Substitutions in an antibody Fv designed against excisionase

The starting design was an antibody Fv modelled against a largely helical surface of excisionase, which it met with all three light-chain CDRs plus CDR-H2 and CDR-H3. Nothing was measured in a lab: the structures were predicted, and each effect was judged from the computed interface.

Target: MTLLTAQEIMQKYHYKKSTFYERRKECLLSDYQDAVILDGKTLINERRWEEFIQYRSEKKKRKLMGID

Starting design: VH: EVQLLESGGGLVQPGGSLRLSCAASGFTFSTHDMSWVRQAPGKGLEWVSSIHVILGETYYADSVKGRFTISRDNSKNTLYLQMNSLRAEDTAVYYCARDYKEPGQPPIPFAVWGQGTTVTVSS VL: QAVLTQPASLSASPGASASLTCTLRSGINVRDYFIYWYQQKPGSPPQYLLRYKSDSDKQQGSGVPSRFSGSKDASANAGILLISGLQSEDEADYYCMIRDYIVLVFGGGTKLTVL

Here is the predicted structure of the unmutated complex.
């Protein structure tokens, strides 16, 4: 299990601080909540975060196409 | 023993208002996400609203958004649903439900259920 | 099109197996979703049974017999609840549920009759 800090995730994915915390909030509202570990600070399970991002990408694609 | 007990249901005319309560016991109420789920007579389950502890935010099904407000009072271990501008299609049994959290896993929504309270919206 | 479609009813004999399907609408893929299953007996509130994402990512509700299990049929875009060794007390309504971002969606339910 690979755990990354908020700063490490932001650097890896080229997120601004505001973008990361918006994504963290979305993740906490999903079935991928276990990607976010709150223990005095935010730690991210990298594998679960990648699964969340893939899920989010597919959802956004469908919304933009209006298929729903 | 974890228990959820709903109350406040009744008969109300369209356009009316009603406030449901859910008394919680047997667990630390303030640390759990809570939800309302309803079931129209002879129909299936429909999620209505949730209140999230960590984010401090509330969410609603489109069918009730703008009319219903979920809230909680941690000092009374009580969950509420304020229902305004009621419609005939809001007729249902309303269940209070709690998540279940297990370390290292995502929470399970609607893991514990109350017995329900009946709301009838009829002229 | 409903987000989740379940057959309205299913009948099976005691001791047999029942396979309850939960089909996702076109535009979403069952492989990406956690499928939650709930049981409701007449006059009672629902009870949580289990969650299934994959064989390595699943969870059984406390006290739920191991004869209840989850799986998926990717070609049918469906989650599956398998109940083996059917008993008379398994006669109930069964609901699947998914989380679609902040929205939680139930299927219409399947009434299982054990004859």
């Amino acid at each position: 299990m690979t755990l990354l800090t908020a700063q490490e995730i932001m650097q890896k994915y080229h997120y601004k601080k505001s973008t990361f915390y918006e994504r963290r909030k979305e993740c906490l509202l999903s079935d991928y909540q276990d990607a976010v570990i709150l223990d005095g600070k935010t730690l991210i399970n990298e594998r679960r975060w990648e699964e969340f991002i893939q899920y989010r990408s597919e959802k956004k694609k469908r919304k933009l196409m209006g298929i729903d | 023993e974890v228990q959820l007990l709903e109350s406040g249901g009744g008969l109300v005319q369209p356009g009316g208002s009603l406030r449901l309560s859910c008394a919680a016991s047997g667990f630390t109420f303030s640390t759990h996400d809570m939800s309302w789920v309803r079931q129209a007579p002879g129909k299936g389950l429909e999620w209505v609203s949730s209140i999230h502890v960590i984010l401090g935010e509330t969410y609603y099904a489109d069918s009730v958004k703008g009319r219903f407000t979920i809230s909680r009072d941690n000092s009374k271990n009580t969950l509420y649903l304020q229902m305004n501008s009621l419609r005939a299609e809001d007729t249902a049994v309303y269940y209070c439900a709690r998540d279940y959290k297990e370390p290292g896993q995502p929470p399970i929504p609607f893991a514990v259920w109350g017995q329900g309270t009946t709301v009838t919206v009829s002229s | 099109q409903a987000v989740l479609t379940q057959p309205a009813s299913l009948s099976a004999s005691p001791g047999a197996s029942a396979s309850l399907t939960c089909t996702l609408r076109s535009g979403i893929n069952v492989r990406d979703y956690f499928i939650y299953w709930y049981q409701q007996k007449p006059g009672s509130p629902p009870q949580y049974l289990l969650r299934y994402k994959s064989d390595s990512d699943k969870q059984q509700g406390s006290g739920v017999p191991s004869r209840f299990s989850g799986s998926k049929d990717a070609s049918a875009n469906a989650g599956i609840l398998l109940i083996s060794g059917l008993q008379s007390e398994d006669e109930a309504d069964y609901y699947c549920m998914i989380r679609d971002y902040i929205v939680l969606v139930f299927g219409g339910g399947t009434k299982l009759t054990v004859l």

Numbering is sequential along each chain, with no antibody scheme applied. CDR-H2 covered target Leu28 and Leu29 and made a salt bridge to target Lys25, while CDR-H3 prolines rested against target Gln33 and Asp34. The light chain gathered around the target's Ser30 to Tyr32 loop, touched its Tyr55, and formed salt bridges with its Asp31, Arg48, Lys59 and Asp68. Each step was compared with the parent sequence, meaning the best design up to that point, and only gains were carried forward.

1. Light-chain tyrosine 36 to histidine changed a CDR-L1 residue that lay against target Asp31 and hydrogen-bonded to it. The variant outperformed the start in silico and became the parent sequence. Histidine kept the hydrogen bond without the packing, suggesting that a compact donor was enough beside this carboxylate.

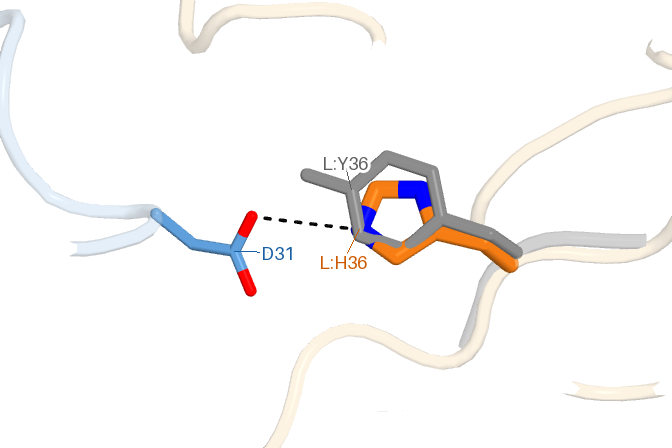
Light-chain tyrosine 36 to histidine beside target Asp31, with the old side chain gray, the new one orange and the target blue. In every panel, a dashed line is a polar contact in that particular model; the text counts only contacts that most of the models share.

2. Heavy-chain lysine 101 to arginine altered a CDR-H3 residue that hydrogen-bonded to target Gln33. Predicted binding was weaker. Arginine only grazed target Gln33 and Val36, so the bulkier guanidinium group probably could not reproduce lysine's bonding geometry despite having the same charge.

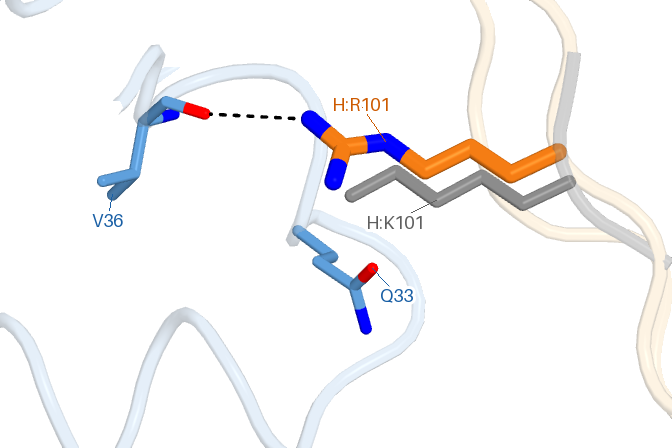
Heavy-chain lysine 101 to arginine, with target Gln33 and Val36.

3. Light-chain tyrosine 33 to phenylalanine removed the hydroxyl from a CDR-L1 ring resting on target Tyr55. The substitution was predicted to be tolerated, leaving the parent sequence in place. Phenylalanine just brushed target Arg62. Heavy-chain Leu55 lost target Leu28 and light-chain His36 lost its bond to target Asp31, at no evident net cost.

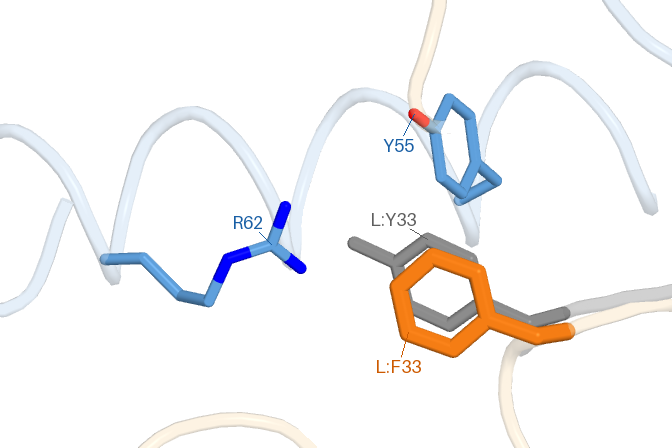
Light-chain tyrosine 33 to phenylalanine, with target Tyr55 and Arg62.

4. Light-chain phenylalanine 34 to asparagine replaced the CDR-L1 ring lying across target Asp31 and Tyr32. The result was a large predicted loss. The complex could not be modelled reliably, so no new contacts could be read, though a small amide plausibly offered this loop too little surface.

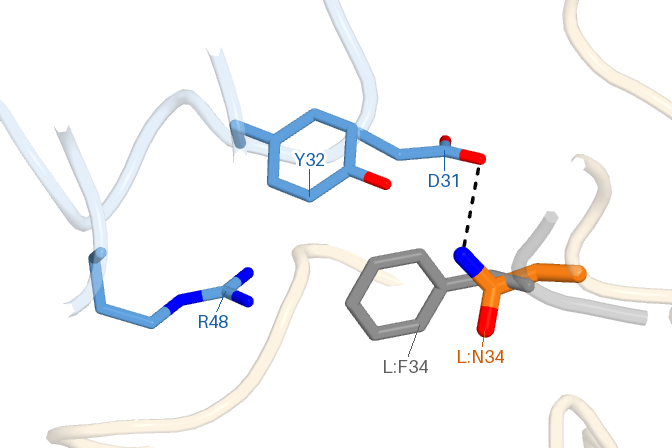
Light-chain phenylalanine 34 to asparagine, with target Asp31, Tyr32 and Arg48.

5. Heavy-chain histidine 52 to methionine came with heavy-chain glutamate 57 to glutamine, both in CDR-H2. The histidine had touched target Leu29, and the glutamate had made a salt bridge to target Lys25. The pair underperformed badly in silico. Methionine skimmed target Leu28 and Gln33, glutamine found no lasting partner, and heavy-chain Leu55 came off target Leu29. Lost charge pairing, looser packing or both could have been responsible.

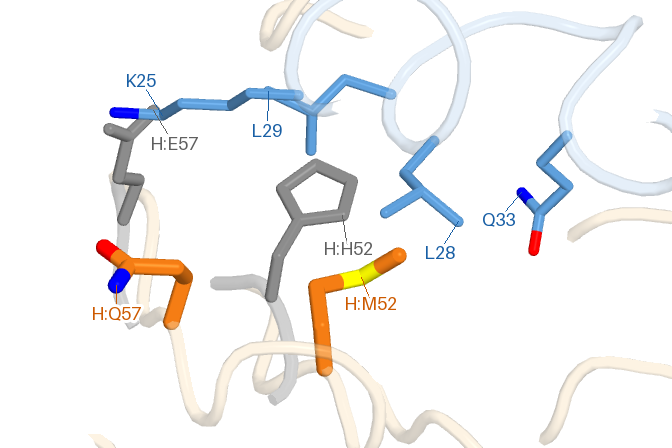
Heavy-chain histidine 52 to methionine and glutamate 57 to glutamine, with target Lys25, Leu28, Leu29 and Gln33.

6. This step combined light-chain lysine 53 to asparagine in CDR-L2 with light-chain arginine 99 to leucine in CDR-L3. The lysine had leaned on target Tyr32. The arginine had contacted target Ser30, salt-bridged to target Asp31 and made a backbone hydrogen bond with target Tyr55. Together the substitutions were predicted to be severely damaging. Asparagine hardly reached target Tyr32, and leucine kept only target Ser30. Light-chain Asn29 gained target Asp68, while heavy-chain Leu55 lost target Leu29. The missing salt bridge was a likely cause, but neither substitution was tested alone.

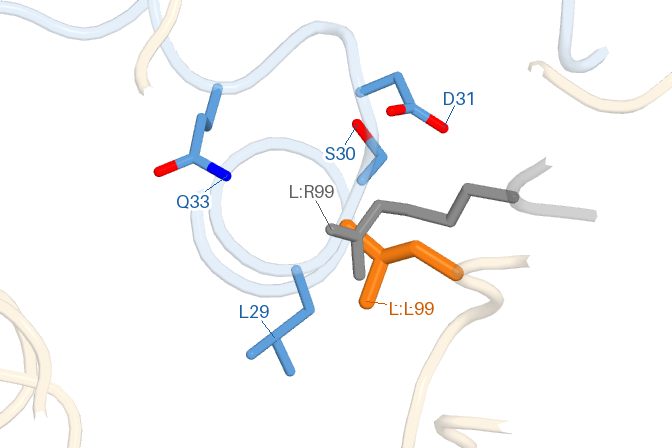
Light-chain arginine 99 to leucine, with target Leu29, Ser30, Asp31 and Gln33.

7. Light-chain isoleucine 102 to histidine changed a CDR-L3 residue in contact with target Leu29. This gave a predicted gain and was carried forward. Histidine sat against the same leucine, so the contacts did not explain the improvement.

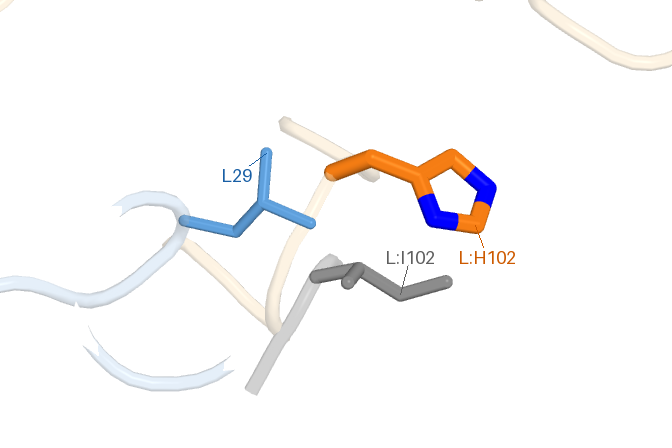
Light-chain isoleucine 102 to histidine, with target Leu29.

8. Heavy-chain isoleucine 54 to tryptophan in CDR-H2 was paired with light-chain tyrosine 101 to lysine in CDR-L3. The isoleucine had touched target Leu28 and Leu38, and the tyrosine target Glu26 and Leu29. Predicted binding was about the same, and neither was kept. Tryptophan covered the same leucines, lysine scarcely met target Leu29, and heavy-chain Pro106 lost target Asp34. The leucine patch seemed to have room for a larger hydrophobe, although opposing effects may have cancelled.

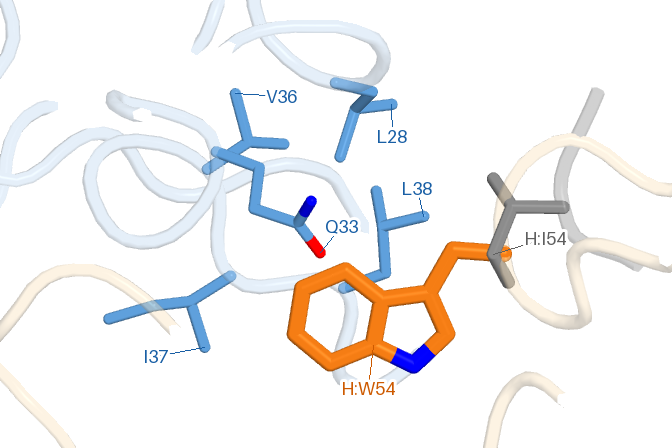
Heavy-chain isoleucine 54 to tryptophan, with target Leu28, Gln33, Val36, Ile37 and Leu38.

9. Heavy-chain histidine 52 to tryptophan enlarged a CDR-H2 residue that by then only grazed target Leu29. The variant was expected to be a much weaker binder. Tryptophan pressed against target Leu28 and Leu29, but heavy-chain Leu55 lost target Leu28 and light-chain Asp32 lost its packing with target Arg62. The big ring may have made its own contacts by displacing others.

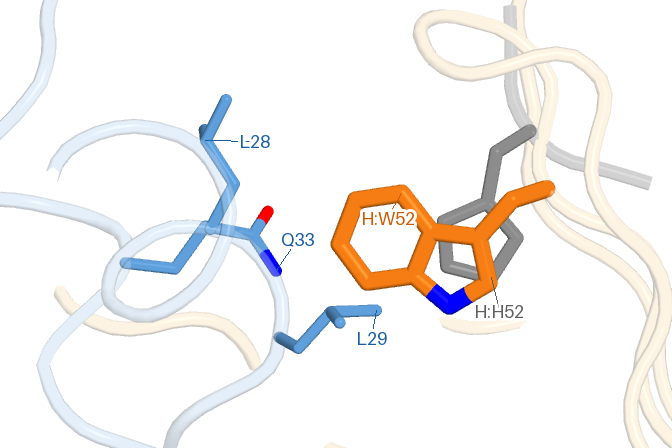
Heavy-chain histidine 52 to tryptophan, with target Leu28, Leu29 and Gln33.

10. Light-chain serine 26 to threonine added a methyl group at a CDR-L1 position with no consistent target contact. The effect was neutral in silico, so serine stayed. Threonine made only glancing contact with target Asp68, probably too peripheral to matter.

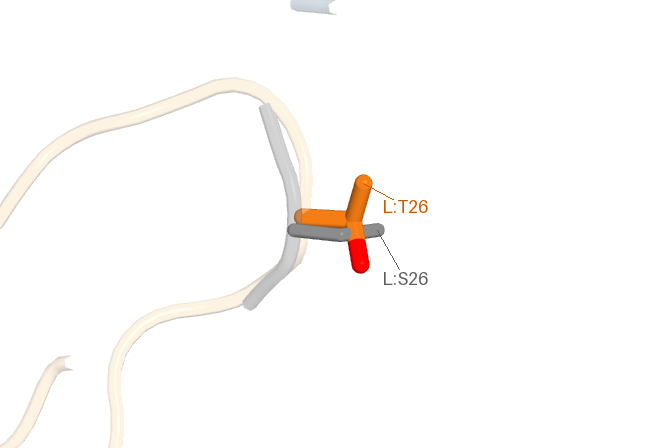
Light-chain serine 26 to threonine, with no target residue near enough to draw.

11. Light-chain tyrosine 101 to leucine replaced the CDR-L3 ring resting on target Glu26 and Leu29. It was predicted to be tolerated, and the parent sequence stood. Leucine touched both residues only lightly, suggesting that the ring's packing there contributed little.

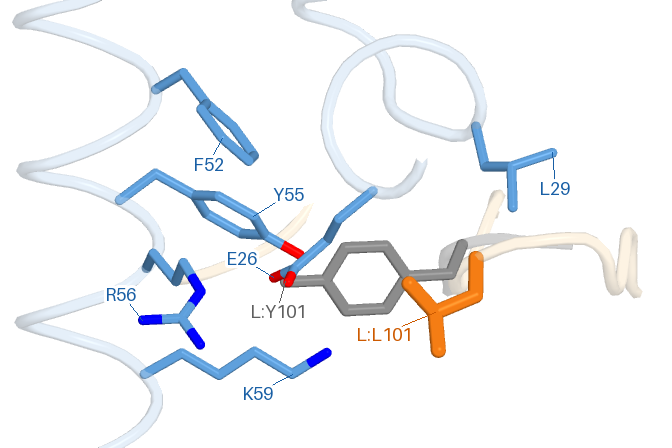
Light-chain tyrosine 101 to leucine, with target residues including Glu26, Leu29, Tyr55 and Lys59.

12. Light-chain aspartate 32 to phenylalanine changed a CDR-L1 residue that touched target Lys59, salt-bridged to target Arg62 and sat near the like charge of target Asp68. The substitution was predicted to be advantageous and was kept. Phenylalanine lay along target Gln54, Tyr55 and Glu58, with a backbone hydrogen bond to target Tyr32. Other contacts shifted too: light-chain Tyr33 gained target Tyr55, light-chain Ile28 replaced light-chain Arg31 against target Arg62, and light-chain Lys53 lost its hydrogen bond to target Tyr32. Covering the helix face and easing repulsion probably outweighed the lost salt bridge.

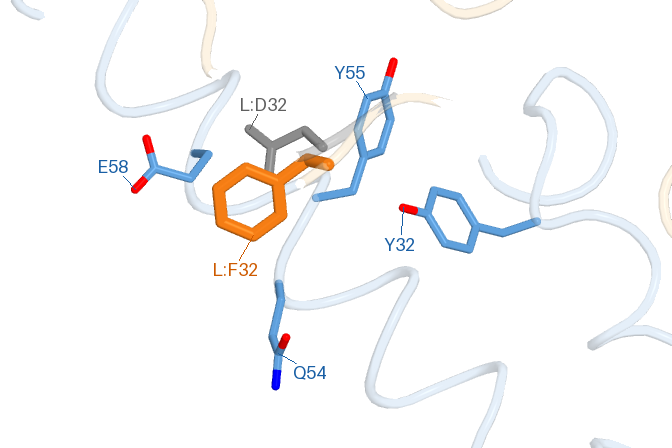
Light-chain aspartate 32 to phenylalanine, the old binder overlaid on the new pose, with target Tyr32, Gln54, Tyr55 and Glu58.

13. Light-chain phenylalanine 34 to leucine swapped the ring on target Asp31 and Tyr32 for a smaller hydrophobe. The variant underperformed in silico. Leucine held only target Asp31, and heavy-chain Lys101 lost its packing with target Gln33. Light-chain Lys53 gained bonds to target Tyr32 and Glu51 but approached the positive target Arg48. Leucine apparently lacked the broad face needed to span both loop residues.

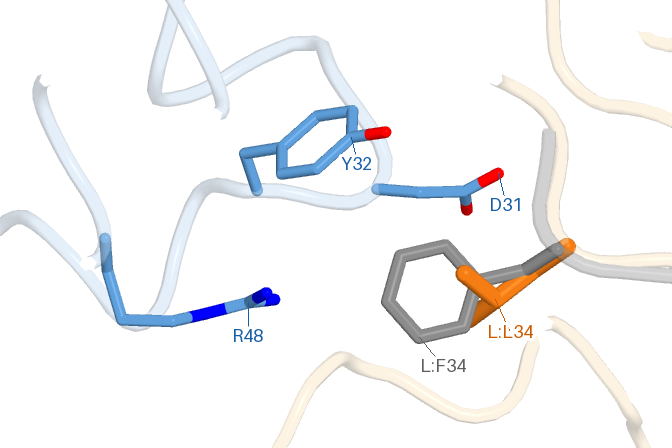
Light-chain phenylalanine 34 to leucine, with target Asp31, Tyr32 and Arg48.

14. Light-chain tyrosine 33 to phenylalanine and light-chain tyrosine 101 to leucine were made together. The first tyrosine had touched target Tyr55 and hydrogen-bonded to target Arg62. The second had contacted target Glu26, Leu29, Tyr55 and Lys59, with a backbone hydrogen bond to that Tyr55. Predicted binding was stronger, and both entered the parent sequence. Phenylalanine stayed on target Tyr55, leucine kept everything except target Leu29, and heavy-chain Lys101 left target Gln33. These contacts did not explain the gain. Each substitution had been neutral alone in earlier backgrounds, so the pairing or the new light-chain Phe32 may have mattered.

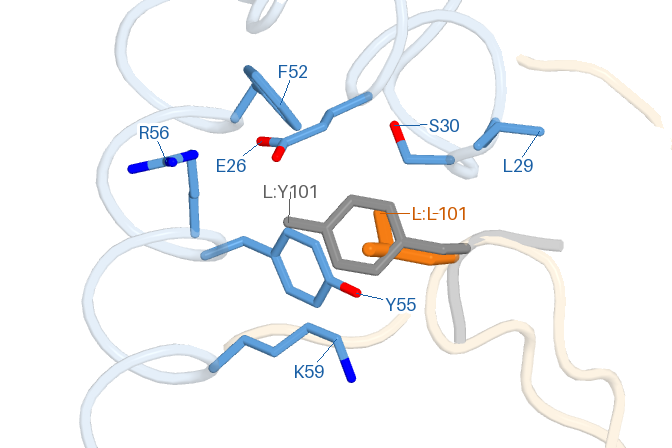
Light-chain tyrosine 101 to leucine, with target residues including Glu26, Leu29, Ser30, Tyr55 and Lys59.

15. Light-chain phenylalanine 34 to asparagine was repeated in this background, where the ring still covered target Asp31 and Tyr32. It gave a predicted loss, milder than in step 4. Asparagine hydrogen-bonded to target Asp31 while light-chain His36 stopped doing so, and light-chain Lys53 again approached target Arg48. The variant seemingly just traded one donor for another while giving up aromatic packing.

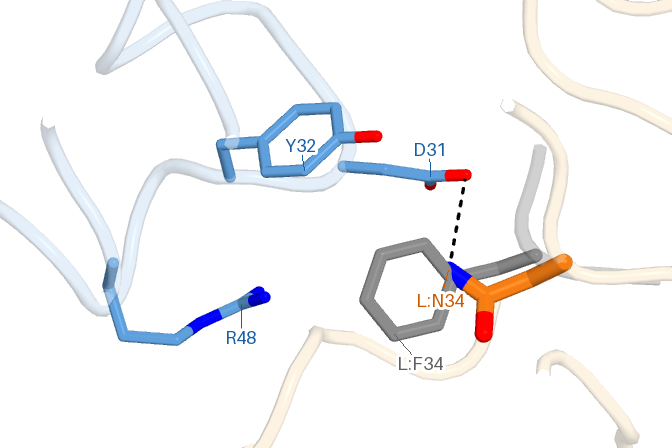
Light-chain phenylalanine 34 to asparagine, with target Asp31, Tyr32 and Arg48.

16. Light-chain aspartate 100 to serine removed a CDR-L3 charge that formed salt bridges with target Lys59 and Arg62, hydrogen-bonded to target Tyr55 and lay near target Asp68. Predicted binding was far weaker. Serine hydrogen-bonded to target Arg62 and Asp68, and the light chain picked up target Met65 and Ile67. However, light-chain Phe32 lost target Tyr55 and heavy-chain Ile54 lost target Leu38. The salt bridges had probably anchored the pose in a way neutral hydrogen bonds could not.

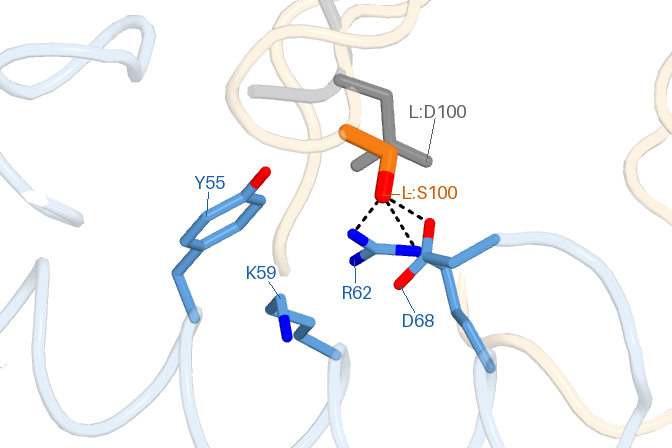
Light-chain aspartate 100 to serine, with target Tyr55, Lys59, Arg62 and Asp68.

The best design of the series came from step 14 and carried light-chain Phe32, Phe33, His36, Leu101 and His102, with the heavy chain unchanged. It far outperformed the start in silico, and its interface was predicted with confidence.

Final design: VH: EVQLLESGGGLVQPGGSLRLSCAASGFTFSTHDMSWVRQAPGKGLEWVSSIHVILGETYYADSVKGRFTISRDNSKNTLYLQMNSLRAEDTAVYYCARDYKEPGQPPIPFAVWGQGTTVTVSS VL: QAVLTQPASLSASPGASASLTCTLRSGINVRFFFIHWYQQKPGSPPQYLLRYKSDSDKQQGSGVPSRFSGSKDASANAGILLISGLQSEDEADYYCMIRDLHVLVFGGGTKLTVL

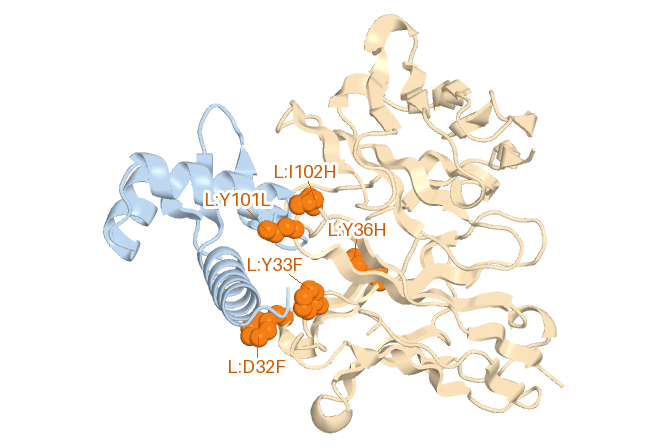
The final complex, with the target pale blue, the binder pale orange and side chains that differ from the start as orange spheres.

Against this target, the predictions favored an aromatic ring at light-chain 34 over target Asp31 and Tyr32, an acid at light-chain 100 facing target Lys59 and Arg62, and phenylalanine at light-chain 32 along the helix bearing target Tyr55. They also preferred histidine at light-chain 36 and 102, and light-chain Phe33 together with Leu101. The salt bridges from light-chain Arg99 to target Asp31 and from heavy-chain Glu57 to target Lys25 looked worth keeping, though that evidence came only from paired substitutions. The predictions argued against leucine or asparagine at light-chain 34, serine at light-chain 100, arginine at heavy-chain 101, and the bulk of tryptophan at heavy-chain 52, beside the target's Leu28 and Leu29.